Researcher: The target is a bacterial acylphosphatase, with this sequence: MPSDCKGCMAMIRKHIYYKGRVQGVGFRYTALRTARNFEVAGYVQNQMDGSVELVVEGESPQVEEFLADLAGAMGRYIRQVQEGEEPYTGEFIGFDVK

The starting binder is: QERLWDEDVDGIAALVLRFVEKGLTEEEEDVSFSEFEDFVENVSPRQAAAHVRELRRRIGRRGRRLLRRMERHARRHLGERFERYLNQ

Folding the sequences together gives this model.
Amino acid sequence: MPSDCKGCMAMIRKHIYYKGRVQGVGFRYTALRTARNFEVAGYVQNQMDGSVELVVEGESPQVEEFLADLAGAMGRYIRQVQEGEEPYTGEFIGFDVK
Amino acid sequence: QERLWDEDVDGIAALVLRFVEKGLTEEEEDVSFSEFEDFVENVSPRQAAAHVRELRRRIGRRGRRLLRRMERHARRHLGERFERYLNQ
């Protein structure tokens, strides 16, 4: 059996706030479109303080590659990332923009 | 400061042009418009006009409703300076 990657079976949840010039630059739409390339679920939402909140769940490699692609696309707008990890819940069916 | 100009124009215009030709769901159109609303609050009338001019030049039939919404919003919120730059 070639599936000896334990990280591929681990379901994770990331709760992230992106700070910087992240609103009005297409961040939310880019997150939505990027998420379609991965098996991830969650949401992205503008915050009143000007930050963007992202919650994402999925297998660890899928979540990490999604976040890497998003950072590559939007990185020049991001000045700070507050990233936390939370227990996986499975509460999301797809990825939504709020 | 100059970097913000280039980044703002590229971001929203590129997003709209890339995806509108595939057809947008109502939700996707609303999210795109919401991003544009935020953009208008954060840029000059000249930057907003440049963005809309690029969209006018390149957007296809499927994106015309979204473009009309964007233009209407920008005119309402940025006034005559936006209109002047839009028509140069």

All structures and outcomes here come from computation, not experiment.

The first candidate is D38->L. In the binder's second helix, D38 forms a salt bridge with target R28 and a hydrogen bond with target N46. Does this mutation weaken or strengthen predicted binding?

Modeller: It weakens it, and no reliable pose emerges. Leucine can make neither polar interaction, which probably explains the loss.

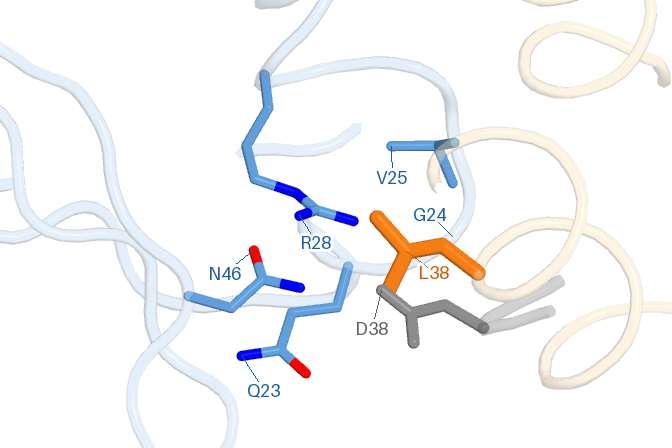
D38->L overlaid on the earlier pose, with the old side chain gray, the new one orange, and target residues including R28 and N46 blue. Dashes in these pictures mark polar contacts in a single prediction; some don't hold up in repeat predictions, and the text doesn't count them.

Researcher: In the binder's first helix, D8 pairs with the charge of target R21. Predict the consequence of D8->I.

Modeller: Probably weaker engagement. The binder's placement becomes uncertain, plausibly because isoleucine cannot sustain the salt bridge.

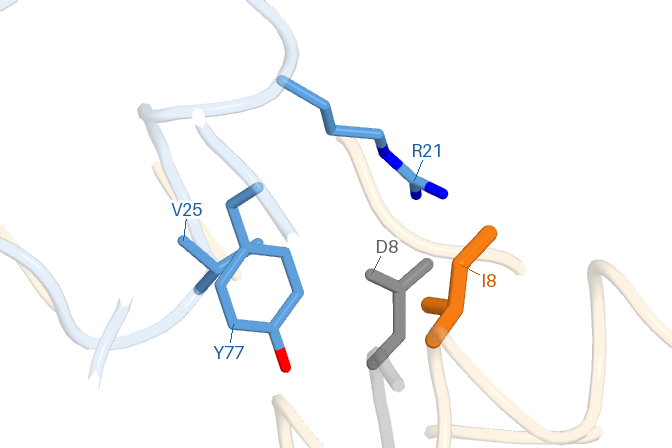
D8->I overlaid on the earlier pose, beside target R21, V25 and Y77.

Researcher: Binder V31, in helix 2, nestles against target Y29 and V97. Is V31->M favourable or unfavourable?

Modeller: Unfavourable in the prediction, with no dependable pose. Methionine is also hydrophobic, but may be too long for this spot.

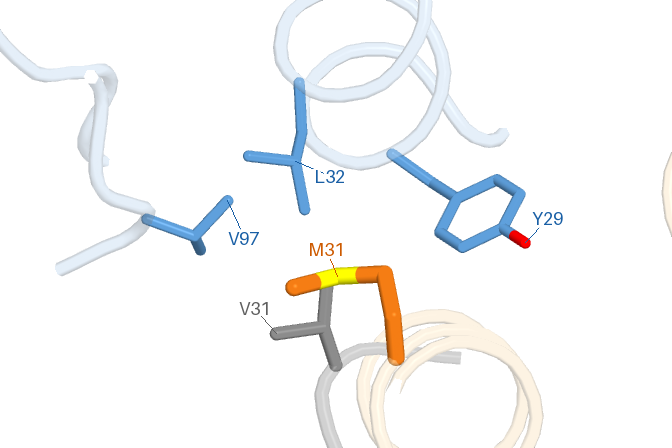
V31->M with target Y29, L32 and V97.

Researcher: Binder L15, in helix 1, rests on target G26 and Y29. True or false: L15->M would cost some binding.

Modeller: True, predicted binding drops. The new contacts are uncertain, though leucine's branched shape may fit better than flexible methionine.

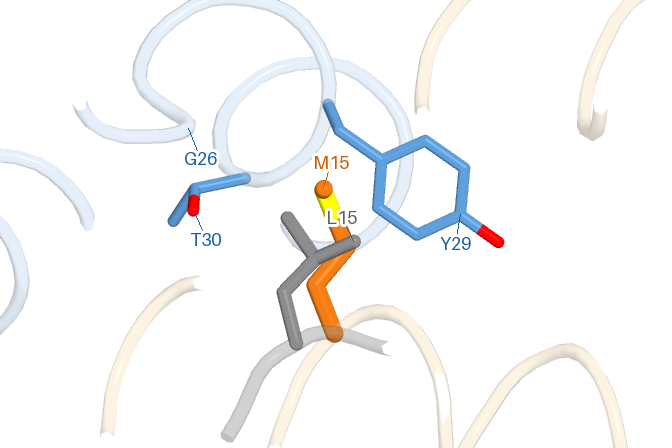
L15->M overlaid on the earlier pose, beside target G26, Y29 and T30.

Researcher: Binder G11, in helix 1, grazes target V25 and Y77. Binder E35, in helix 2, hydrogen-bonds to the target backbone from G26 through Y29, packs against G26 and R28, and salt-bridges R28. Your call on G11->M + E35->Q: keep, cut, or indifferent?

Modeller: Cut; modelled binding worsens and the pose is unresolved. Added bulk, lost charge or both could be responsible.

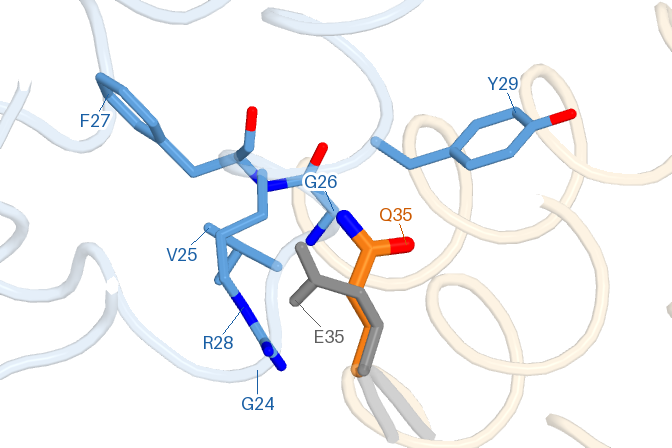
E35->Q overlaid on the earlier pose, beside target G24 through Y29.

Researcher: Back to binder D8 and its salt bridge with target R21. Does D8->L weaken or strengthen binding?

Modeller: It weakens predicted binding, leaving no trustworthy pose. Leucine and isoleucine both fall short, suggesting that this position needs the acidic group.

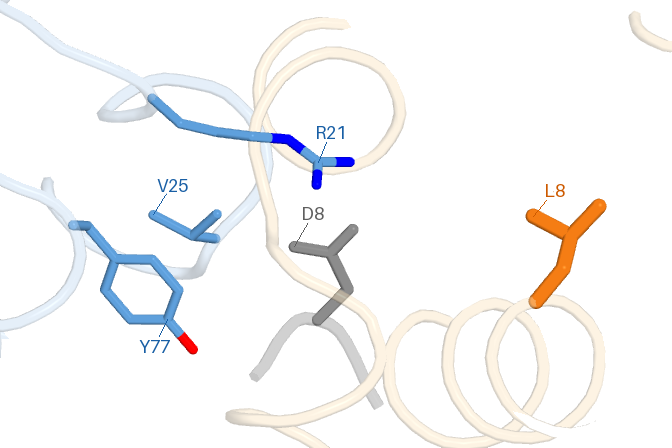
D8->L overlaid on the earlier pose, beside target R21, V25 and Y77.

Researcher: Binder E28, in helix 2, lies against target Y29 and R36 and salt-bridges R33 and R36. Predict the consequence of E28->I.

Modeller: Probably weaker engagement, with no clear placement. These arginines on the target's helix seem to prefer an acidic partner.

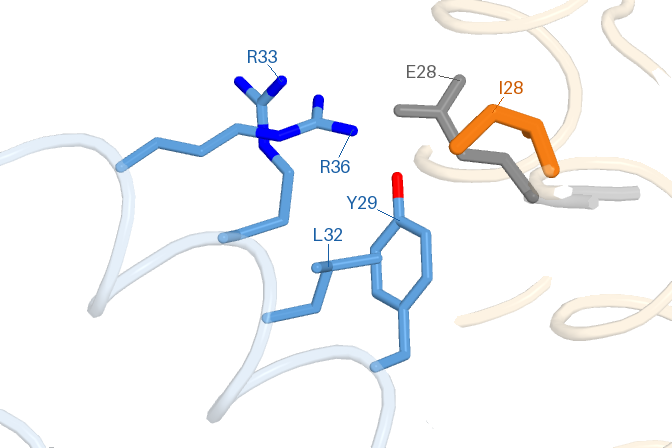
E28->I with target Y29, L32, R33 and R36.

Researcher: V43 sits in a binder loop and has no consistent target contact. State whether V43->E is favourable or unfavourable.

Modeller: Predicted to be unfavourable, and the pose is uncertain. The contacts don't explain why. The starting sequence remains the working design.

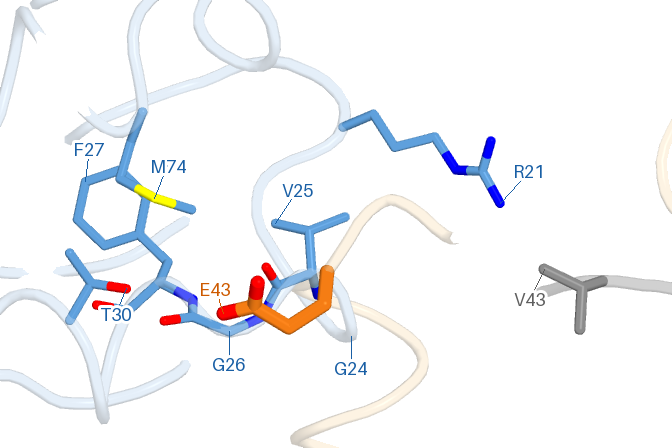
V43->E overlaid on the earlier pose, with target residues including R21, V25 and F27.

Researcher: Binder F19, in helix 1, leans on target Y29, while binder N42, in helix 2, has no lasting contact. True or false: F19->E + N42->R would cost some binding.

Modeller: False; it gains predicted binding and becomes the working design. E19 still meets target Y29 and adds a salt bridge to target R33. R42 packs against target Q23 and hydrogen-bonds to it, while binder L4 loses its packing with target R21. The new polar contacts probably help, but neither mutation can be credited alone.

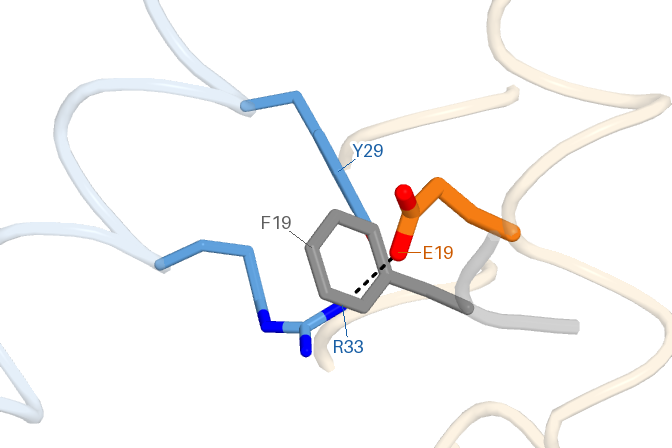
F19->E with target Y29 and R33.

Researcher: Binder E35 holds the target's G26 to Y29 backbone and the R28 side chain. Give me a call on E35->N: keep, cut, or indifferent?

Modeller: Cut; computed binding worsens greatly, with no credible pose. Asparagine is shorter and neutral, so it likely lacks both the reach and the charge this site favours.

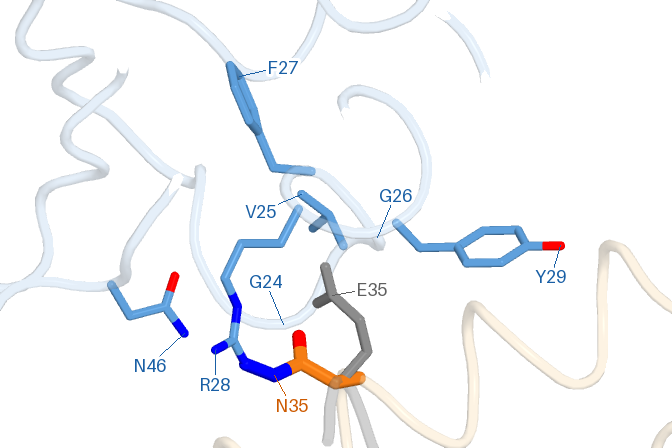
E35->N with target G24 through Y29 and N46.

Researcher: Binder I12, in helix 1, touches G24 and V25 in a target loop. Does I12->F weaken or strengthen binding?

Modeller: It strengthens predicted binding and joins the working design. F12 covers target V25 and G26, where a flat ring may suit the backbone that glycine leaves exposed. The gain comes despite binder K22 now lying near the similarly charged target R33.

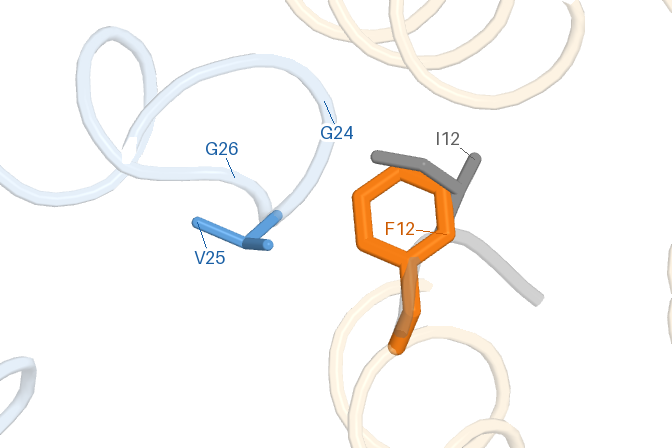
I12->F with target G24, V25 and G26.

Researcher: Binder S32, in helix 2, only brushes target Y29. Predict the consequence of S32->L.

Modeller: Probably much stronger engagement, so the working design takes this mutation too. Leucine packs against target Y29, likely burying aromatic surface that small, polar serine leaves open.

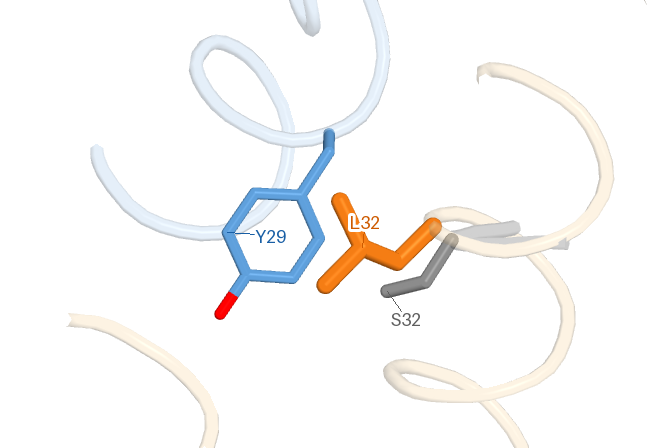
S32->L with target Y29.

Researcher: Binder E7, in helix 1, makes a backbone hydrogen bond to target R76. Is E7->R favourable or unfavourable?

Modeller: Neither; it looks neutral in the prediction, so E7 stays. R7 hardly contacts target R76, suggesting that the hydrogen bond contributes little.

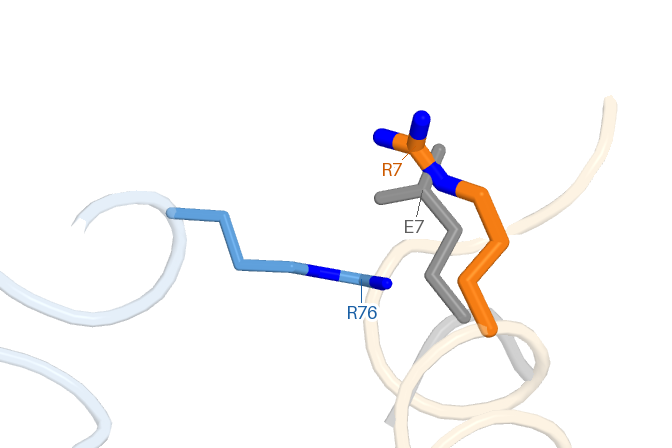
E7->R with target R76.

Researcher: Binder L4, in helix 1, now just skims target R21. True or false: L4->F would cost some binding.

Modeller: False; predicted binding is retained at about the same level, and L4 stays. F4 settles against target R21 and V25, but the extra packing brings no evident benefit.

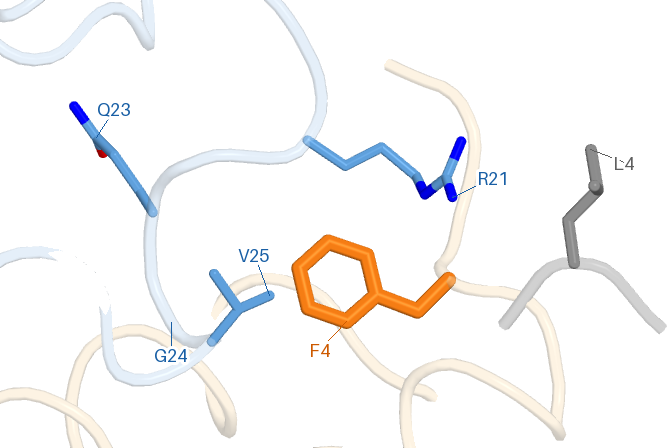
L4->F beside target R21 and Q23 through V25, with the earlier binder overlaid on the new pose.

Researcher: In the working design, E19 packs against target Y29 and hydrogen-bonds to it. Binder S34, in helix 2, hydrogen-bonds to target R28, including through backbone. Your call on E19->I + S34->D: keep, cut, or indifferent?

Modeller: Cut; modelled binding worsens sharply. I19 keeps the packing on target Y29 without the hydrogen bond, D34 scarcely reaches target R28, and binder L15 loses its packing with Y29. The missing hydrogen bonds may matter, but the two mutations' effects can't be separated.

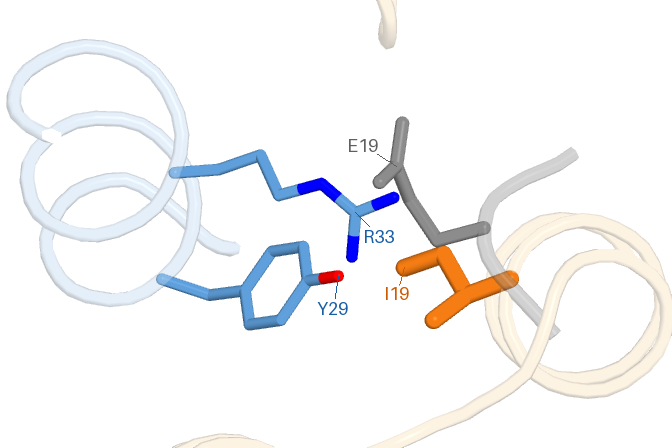
E19->I with target Y29 and R33.

Researcher: Binder L32 sits against target Y29. Does L32->Y weaken or strengthen binding?

Modeller: Neither; predicted binding is steady, and leucine stays. Tyrosine also packs against target Y29, so covering that ring may matter more than the exact side chain.

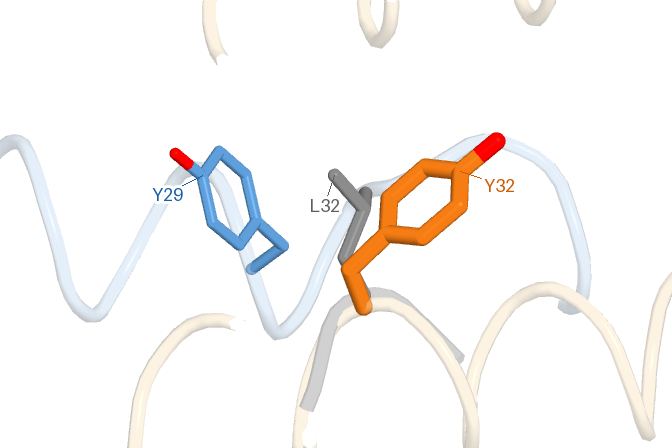
Binder L32->Y with target Y29.

Researcher: Binder S34 hydrogen-bonds to target R28. Binder R42 contacts target Q23 and hydrogen-bonds to its backbone, but lies near the positive target R21. Predict the consequence of S34->E + R42->N.

Modeller: Probably no change in engagement, so the working design stands. E34 salt-bridges target R28. N42 makes only glancing contact with target Q23, while binder Q1 picks up packing and a hydrogen bond to that residue's backbone. Gains and losses may cancel.

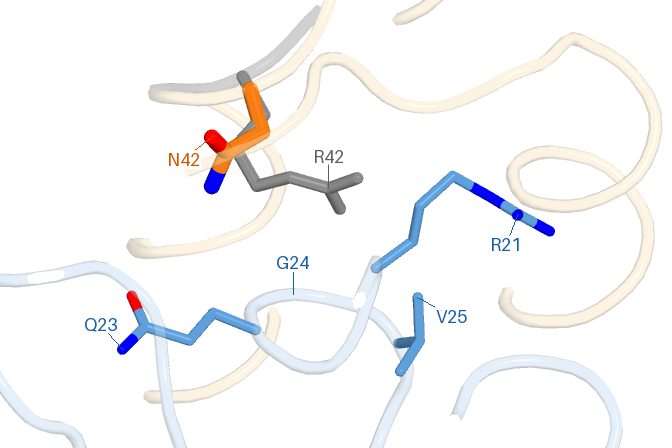
R42->N with target R21 and Q23 through V25.

Researcher: Binder L4 lightly touches target R21, and binder L32 rests on target Y29. State whether L4->F + L32->M is favourable or unfavourable.

Modeller: Neither; the prediction is neutral, and the pair isn't carried forward. F4 packs against target R21 and M32 against target Y29, while binder L15 shifts from target Y29 to G26. Methionine appears to be another adequate cover for the tyrosine.

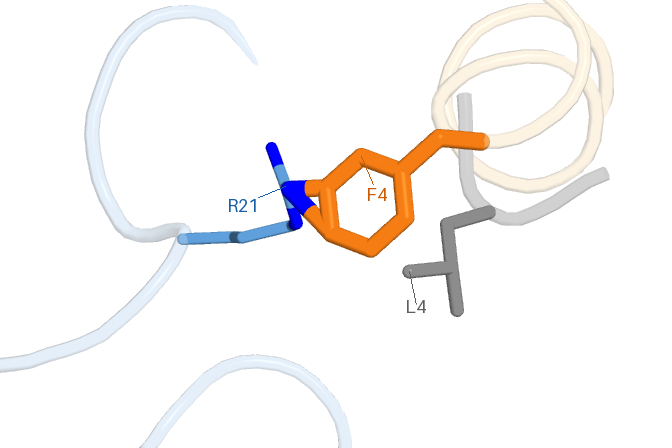
L4->F with target R21.

Researcher: Binder E35 and D38 both salt-bridge target R28. E35 also grips the target's G26 to Y29 backbone, and D38 hydrogen-bonds to target N46. Give me a call on E35->Q + D38->G: keep, cut, or indifferent?

Modeller: Cut; expected binding is far worse, with no reliable pose. Removing both negative charges around target R28 is the likely cause, consistent with the earlier mutations at each position. Glycine may also loosen the helix.

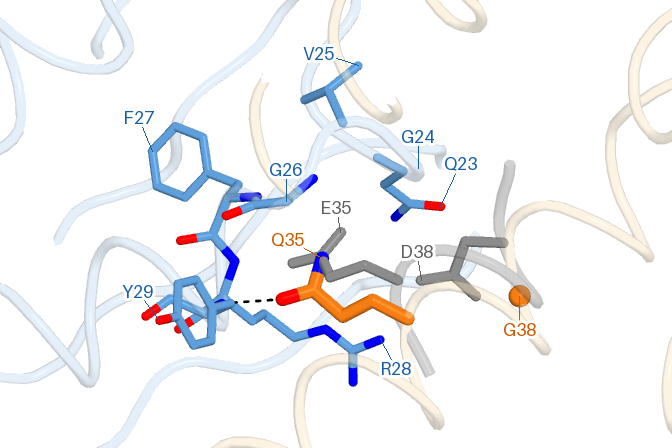
E35->Q + D38->G with target Q23 through Y29.

Researcher: Which design comes out best overall?

Modeller: The one carrying I12->F + F19->E + S32->L + N42->R, predicted to bind far better than the start: QERLWDEDVDGFAALVLREVEKGLTEEEEDVLFSEFEDFVERVSPRQAAAHVRELRRRIGRRGRRLLRRMERHARRHLGERFERYLNQ

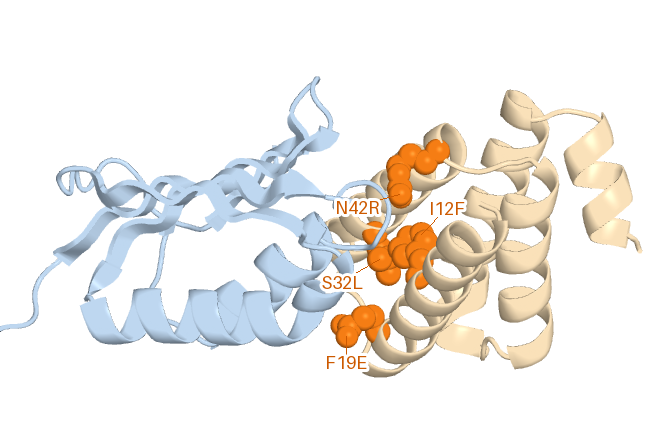
The final complex, with the target pale blue, the binder pale orange, and side chains that differ from the start as orange spheres.

Researcher: What does this target want from a binder?

Modeller: The predictions favour acidic side chains facing its arginines: binder D8 at target R21, binder E28 at target R33 and R36, and binder E35 and D38 at target R28. Glutamate at 35 looks especially important, since it also reaches the backbone where the target's loop enters a helix.

They also favour fitted hydrophobic packing. Binder F12 covers target V25 and G26, while binder L15, V31 and L32 gather around target Y29. Binder position 32 does much better with leucine than serine, and accepts tyrosine or methionine. Binder E19 and R42 help as a pair and make hydrogen bonds to target Y29 and Q23, respectively. The mutations tried at binder positions 4 and 7 matter little.

On the binder, the predictions argue against hydrophobic replacements at 8, 28 or 38, a neutral amide at 35, methionine at 15 or 31, glutamate at 43, and isoleucine at 19 combined with aspartate at 34.